The target was Cmr5 from Cyanophyceae, a small protein associated with the type III-B CRISPR/RAMP module; the sequence used here may cover only one domain. The site was a mostly helical surface mixing hydrophobic and charged side chains, and a 66-residue minibinder lay against it with two helices.

Target sequence: MTFDPRTIATPVYEALSGLRTQYNNQDARLKEQKSQAVELYTYLSTWGIMRLKAEETALSQDGKKDVVKKYFACLEQLSEIKNLANSDGLKTLKTLGTDEYLGLTGLGLTVAQEFSFWANAIYHDIKGE

Starting binder sequence: SPEEERERLRQLFEAVDEAMEDDLGLLREVAENTTSPERRAEAASLVAVRSAGHAILLRESEEALS

A model of the two together, with the target as the first chain:
Amino acid sequence: MTFDPRTIATPVYEALSGLRTQYNNQDARLKEQKSQAVELYTYLSTWGIMRLKAEETALSQDGKKDVVKKYFACLEQLSEIKNLANSDGLKTLKTLGTDEYLGLTGLGLTVAQEFSFWANAIYHDIKGE
Amino acid sequence: SPEEERERLRQLFEAVDEAMEDDLGLLREVAENTTSPERRAEAASLVAVRSAGHAILLRESEEALS
């Protein structure tokens, strides 16, 4: 497969732009979305991807949940790891080979950086928390 | 009710603790078994940061549930 540097940016942009359009008059939810997307890199660096997946359904703030679901959808698409974004995602993560898990962790941090970049651009007029 | 909220919090901490232990287990396995100096260094760096995060989780759990 020919590598295209825009391969990571496109799905991330589409995910966040879509959320903004879908919820364009729900300021509280948009603030939660921005806050989560901006903080994804720091979260994953500190706590890890397995914790983020475990917390996905427990998040009480709908806007943060929106972003975490989009994050795993993007990561599944880019990594081509099946059953990562659905309810089996924790099982999938626990059963990856160790080198594959390390590689996914690295890709996950790169995807999170794209989320932070596009969140600041797409939500530029919304104060995050 | 306060009892229901405490139980929900306990269940969340248990799930998060398991997830962080599994993450650390996989990363430690890379650090111990890989023949690649680059992968060893990357995994060791992640283990150091995640171990600190895990210690924070455990302290937060004790405080929240005591």

Every structure and outcome below was a prediction, with no measured affinity behind it. Each candidate was made from the best design at that point, called the template, and compared with it.

In the starting model, binder helix 1 ran from V16, beside target R51 and E55, past target M50, K94 and Y101, to E29 and V30, beside target T98. Binder helix 2 reached target D99 and L102 at one end and the region around target W47 at the other.

## Candidate 1: R50K/L57E

R50K/L57E underperformed the template in silico by a wide margin. Binder R50, on helix 2, had hydrogen-bonded to the backbone of target L44 and S45 and rested against W47 and G48, while binder L57 only grazed target R51. The candidate could not be placed reliably on the target, so neither change could be singled out.

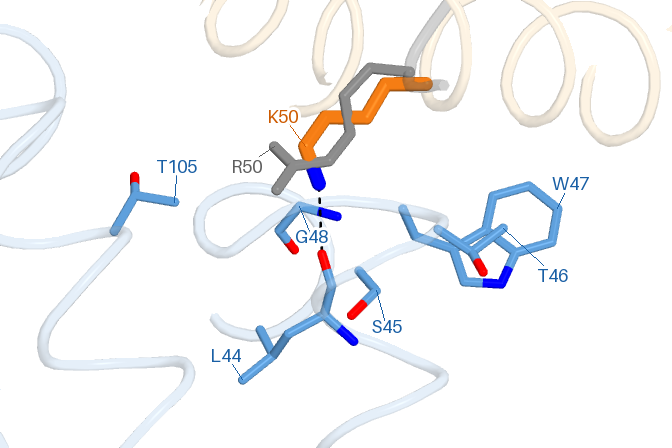
R50K near target L44, S45, W47 and G48, with the old side chain in gray, the new one in orange and target residues in blue. Dashes in these pictures mark polar contacts in a single prediction; the text counts only contacts that most of the models share.

## Candidate 2: A43S/I56L

With A43S/I56L, both on helix 2, the modelled interface deteriorated. Binder A43 had brushed target L102, and serine made no consistent contact. Leucine at binder position 56 lay against target W47 just as isoleucine had. Such small differences in contact did not explain the loss.

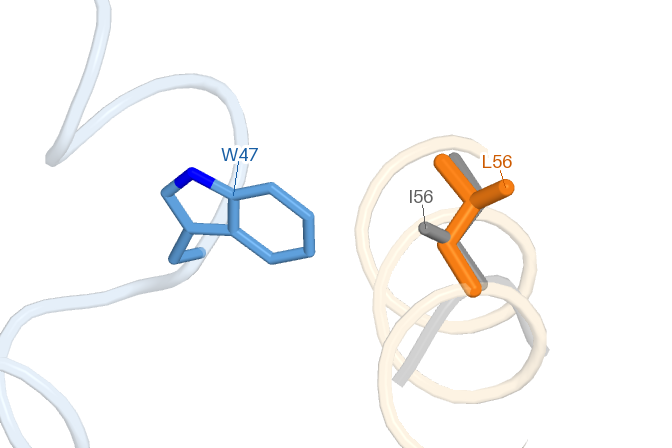
I56L beside target W47.

## Candidate 3: D22P/L26I

D22P/L26I was computed to be strongly unfavorable. On helix 1, binder D22 had touched target M50 and formed a salt bridge with K94, and binder L26 had leaned on target Y101. No dependable binding mode remained. Proline lacks the backbone NH that a helix uses for hydrogen bonding, which made it a plausible culprit, although the isoleucine could also have contributed.

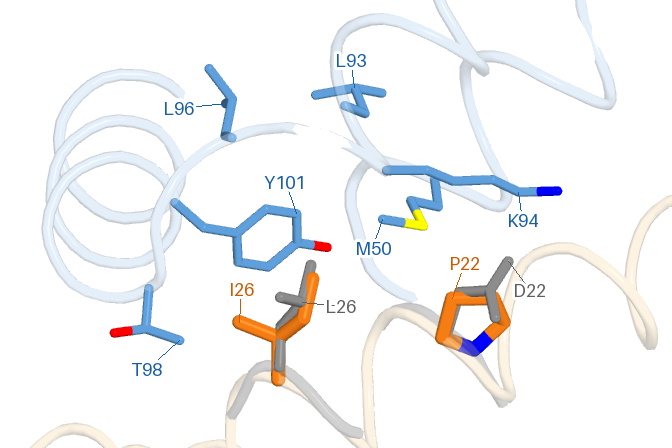
D22P and L26I with target M50, K94, T98 and Y101.

## Candidate 4: A19D/L26Y

The helix 1 pair A19D/L26Y made the modelled interface deteriorate sharply. Binder A19 had sat against target M50, and binder L26 against target Y101, but the new complex was too uncertain to interpret. A carboxylate may have been costly beside methionine, or the larger side chains may have lacked room.

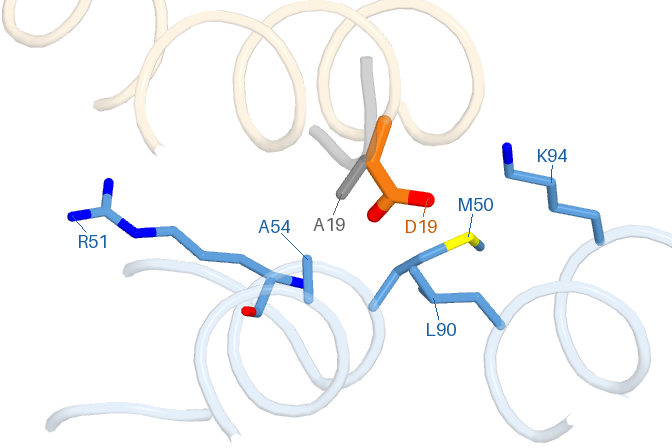
A19D overlaid on the template's pose, near target M50, R51, A54 and K94.

## Candidate 5: E18Q/R50W

E18Q/R50W also underperformed badly in silico. Glutamine removed the charge behind binder E18's salt bridge to target K94. Tryptophan put a bulky ring where binder R50 had reached the backbone of target L44 and S45. Without a trustworthy model of the complex, either change could have been responsible.

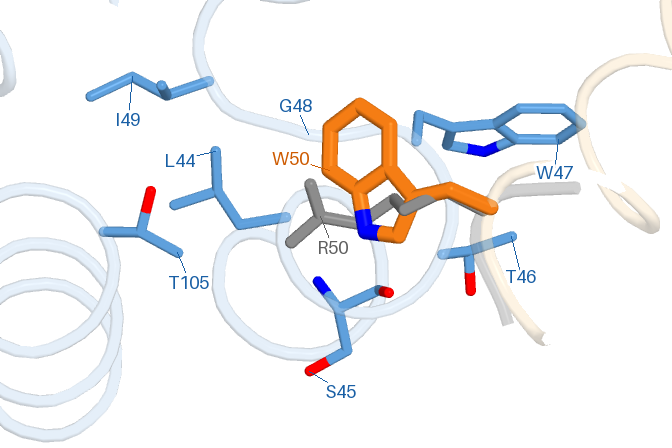
R50W superimposed on the template's pose, with target L44, S45, T46 and W47.

## Candidate 6: V49T/L57V

V49T/L57V was computed to be unfavorable. Binder position 49 remained at the fringe of target S45 and T46, while position 57 traded a glancing contact with target R51 for packing against W47. The contacts offered no clear reason for the decline. Valine generally suits a helix less well than leucine, so the cost may have lain within helix 2 itself.

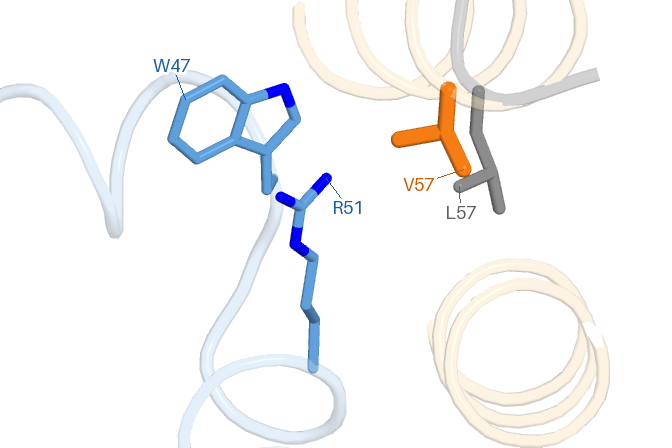
L57V alongside target W47 and R51.

## Candidate 7: A19F/E42G

After A19F/E42G, the modelled interface deteriorated severely. Binder A19 had contacted target M50, and binder E42 had contacted target L102; the candidate found no convincing placement. Phenylalanine may have crowded the space that alanine occupied, and glycine both removed a contacting side chain and could have loosened helix 2.

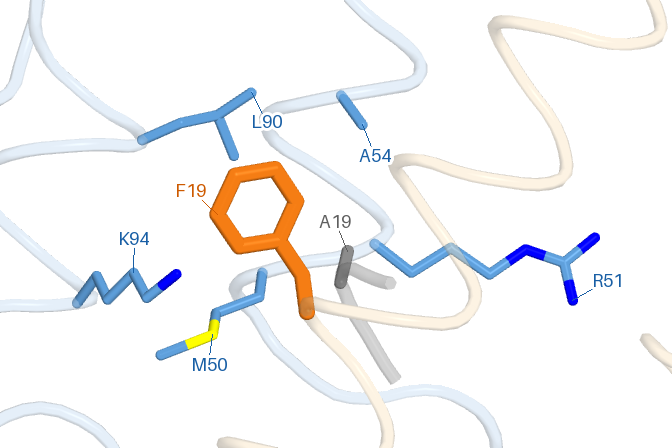
A19F among target M50, R51, A54, L90 and K94.

## Candidate 8: L27Q

The single change L27Q was computed to be highly unfavorable. Binder L27, on helix 1, had packed against target Y101, and with glutamine the binder no longer settled into a reliable position. Here the loss belonged to one substitution. The likely lesson was that this aromatic patch needed a hydrophobic partner, since burying an amide costs hydrogen bonds to water.

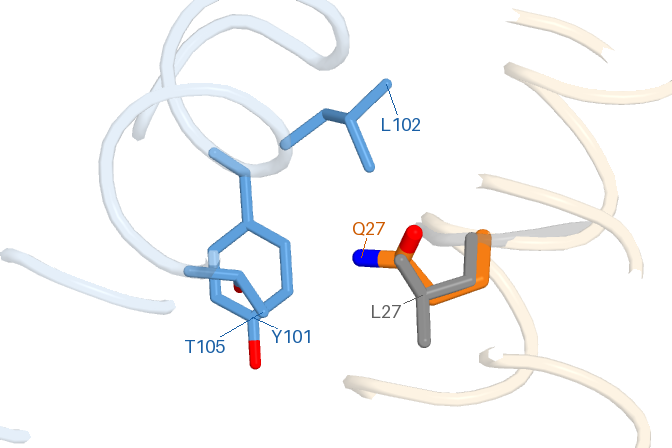
L27Q laid over the template's pose, beside target Y101, L102 and T105.

## Candidate 9: L26F/V49I

L26F/V49I underperformed in silico. Where binder L26 had touched target Y101, phenylalanine also reached M50, K94 and T98. Binder position 49 still only skimmed target S45 and T46. The wider footprint therefore did not make a better design, and the contacts left open whether the ring fitted awkwardly or the isoleucine carried the cost.

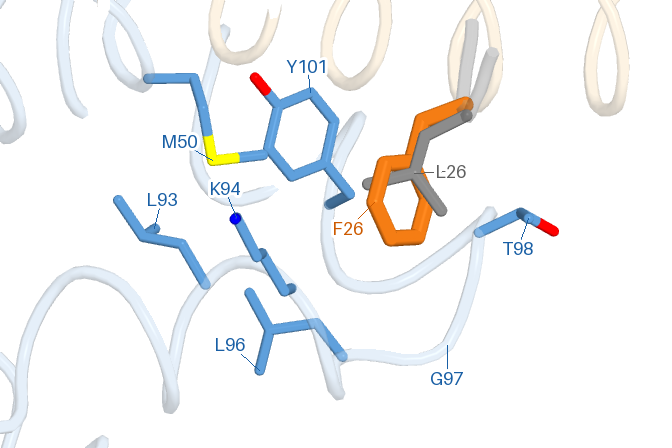
L26F with target M50, K94, T98 and Y101.

## Candidate 10: L26A/E29Y

L26A/E29Y brought a large deterioration in the modelled interface. These helix 1 positions had rested on target Y101 and T98, respectively, and no credible arrangement emerged for the candidate. Alanine may have left a gap beside target Y101, but that effect could not be separated from the arrival of tyrosine one turn along.

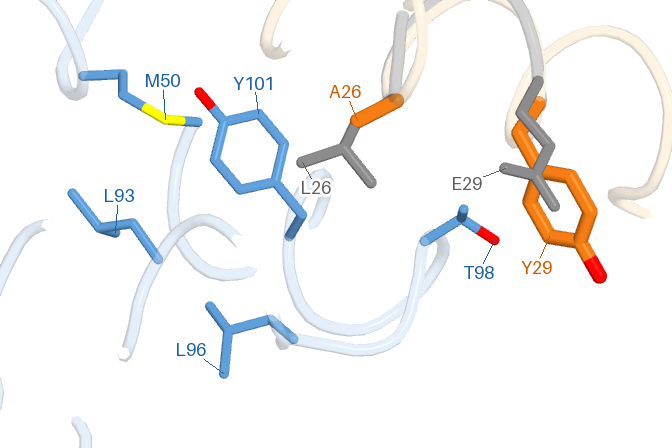
L26A and E29Y overlaid on the template's pose, near target M50, T98 and Y101.

## Candidate 11: M20Q/E42V

M20Q/E42V was computed to be very unfavorable, leaving the starting design as the template. Binder M20 had lain against target W47 and R51, and binder E42 against target L102. The new contacts could not be assigned with confidence. Glutamine was plausibly a poorer partner for the tryptophan ring, and the short, branched valine may have suited helix 2 less well than glutamate.

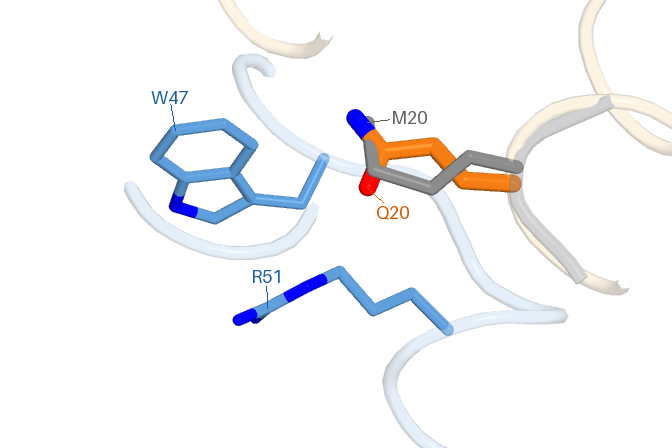
M20Q next to target W47 and R51.

## Candidate 12: R50H

R50H outperformed the template in silico by a wide margin and was carried forward. Histidine kept the packing against target W47 but gave up arginine's contact with G48 and its hydrogen bonds to the backbone of L44 and S45. Binder I56 also lost its contact with target W47.

Those losses could not explain the gain. Perhaps a compact, largely neutral ring fitted here more easily than a long, charged side chain. That reading was compatible with the results for charged lysine and bulky tryptophan, though each of those had come with a second change.

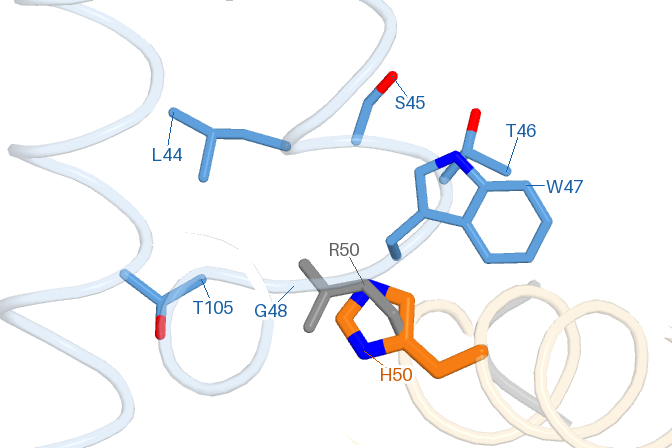
R50H with target L44, S45, W47 and G48.

## Candidate 13: A19Y

Adding A19Y to the new template made the modelled interface deteriorate drastically. Binder A19 had packed against target M50, whereas the tyrosine candidate had no well-defined binding mode. This isolated change supported what the phenylalanine candidate had only suggested: helix 1 probably approached the target too closely here to admit an aromatic ring.

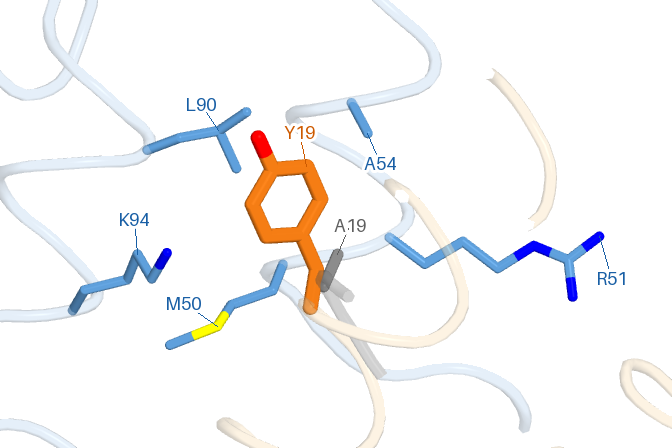
A19Y amid target M50, R51, A54, L90 and K94.

## Candidate 14: A19R

A19R likewise underperformed heavily in silico. A long, charged side chain replaced the methyl group beside target M50, and the binder again could not be positioned reliably. Acidic, aromatic and basic replacements had now all appeared in much poorer candidates. Every one was larger than alanine, making limited space the simplest shared explanation.

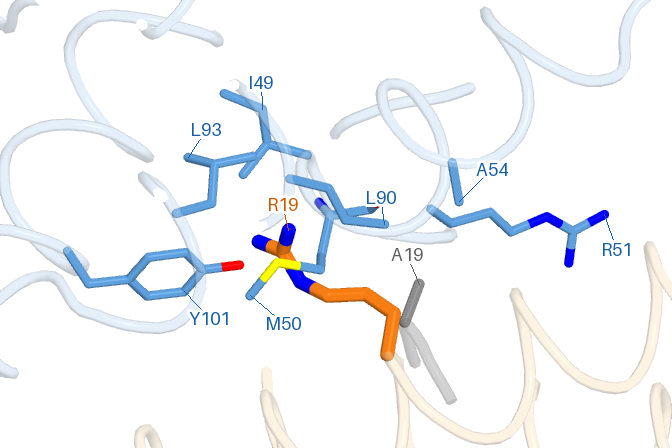
A19R superimposed on the template's pose, with target M50, R51, A54 and Y101.

## Candidate 15: D22E/E42V

D22E/E42V was computed to be strongly unfavorable. At binder position 22, glutamate touched target M50 and K94 but lost aspartate's salt bridge to K94. At binder position 42, valine hardly reached target L102, on which glutamate had rested. Each helix thus gave up an interaction, and this pair alone could not show which mattered more.

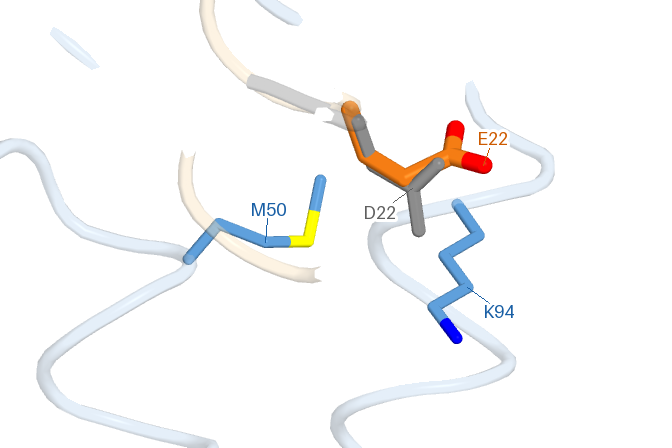
D22E beside target M50 and K94.

## Candidate 16: T34N/R39K

With T34N/R39K, the modelled interface improved, and both changes joined R50H in the template. Binder T34, in the loop between the helices, had made no lasting target contact, whereas asparagine hydrogen-bonded to target D99. Lysine at binder position 39 preserved the salt bridge to target D99 and the packing against L102 that arginine made in the template. Binder V30 lost a contact with target L102. The added hydrogen bond was an appealing explanation, since an amide can donate to a carboxylate, but neither change was tested alone.

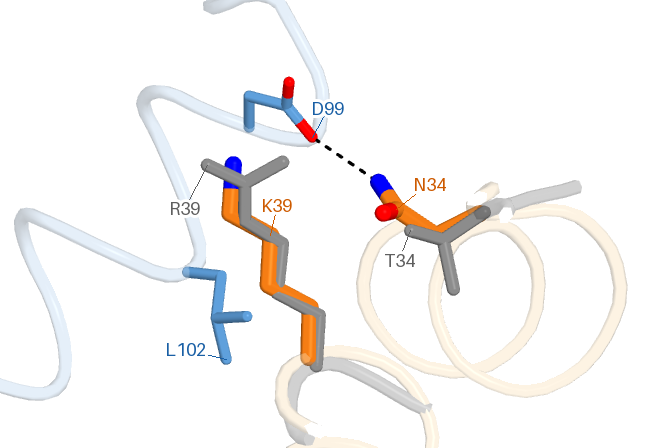
T34N and R39K with target D99 and L102.

## Candidate 17: D22E

D22E by itself performed about level with the template in silico and was not kept. Glutamate again touched target M50 and K94 without the salt bridge, and binder V49 lost a contact with target T46. That salt bridge therefore seemed dispensable, at least with glutamate in place. This pointed toward E42V as the main problem in candidate 15, with the caveat that the template had changed in between.

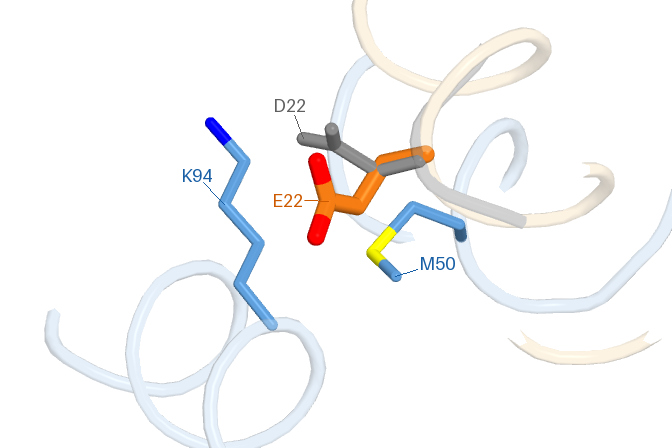
D22E shown with target M50 and K94.

## Candidate 18: L12Y/L46Y

L12Y/L46Y was computed to be favorable, and both changes were kept. On helix 1, binder L12 had only grazed target A58; tyrosine packed against A58 and E55 and hydrogen-bonded to E55. On helix 2, binder L46 had scarcely reached target L102 and T105; tyrosine lay against both and extended to L109. Elsewhere, binder L27 gained a contact with target L102, and binder V49 lost one with target T46. Both rings appeared to fill space that leucine had left open, although their separate contributions were unknown.

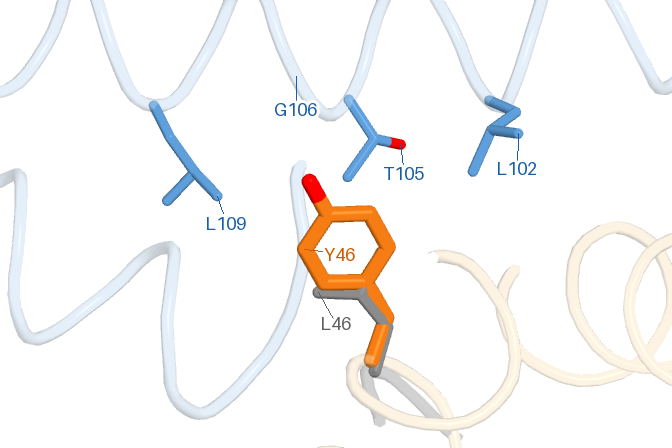
L46Y near target L102, T105, G106 and L109.

## The resulting design

Candidate 18 was the best overall. It carried L12Y/T34N/R39K/L46Y/R50H and far outperformed the starting design in silico, with a confidently predicted interface. In this model, binder H50 also hydrogen-bonded to the backbone of target S45.

Final binder sequence: SPEEERERLRQYFEAVDEAMEDDLGLLREVAENNTSPEKRAEAASYVAVHSAGHAILLRESEEALS

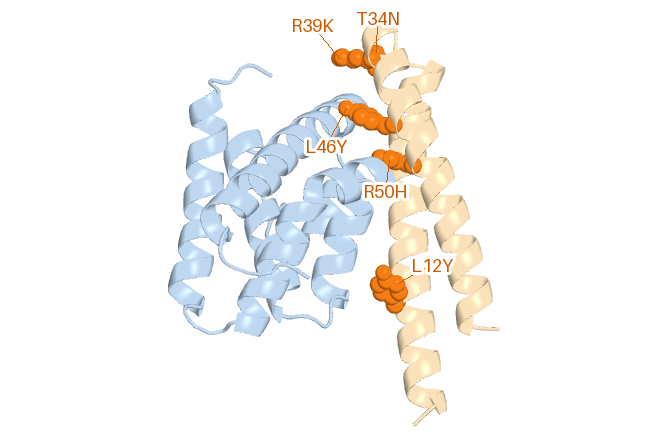
The whole final complex, with the target in pale blue, the binder in pale orange and the side chains that differ from the start as orange spheres.

## What this target wanted from a binder

The clearest preferences came from single changes. The predictions favored a small alanine at binder position 19 against target M50 and R51, a hydrophobic leucine at 27 against target Y101 and L102, and histidine over arginine at 50 beside target W47.

Paired changes supported tyrosines at binder positions 12 and 46, reaching target E55 and A58 on one side and L102, T105 and L109 on the other. They also supported binder N34 with K39 as partners for target D99. Less directly, they favored keeping binder M20 against target W47, binder L26 against target Y101 and binder E42 against target L102. Binder E18 and D22 supplied acidic partners for target K94, with glutamate tolerated at 22. Binder D23 hydrogen-bonded to target Y101 but, like binder V16 and V30, was never varied.

The predictions argued against bulky or charged residues at binder position 19 and a polar one at 27. More tentatively, they disfavored proline or glycine within the contacting helices, and valine at 42. Added bulk fared best where the original side chain had fallen just short of the target, as at binder positions 12 and 46, and poorly where the fit already appeared close, as at 19.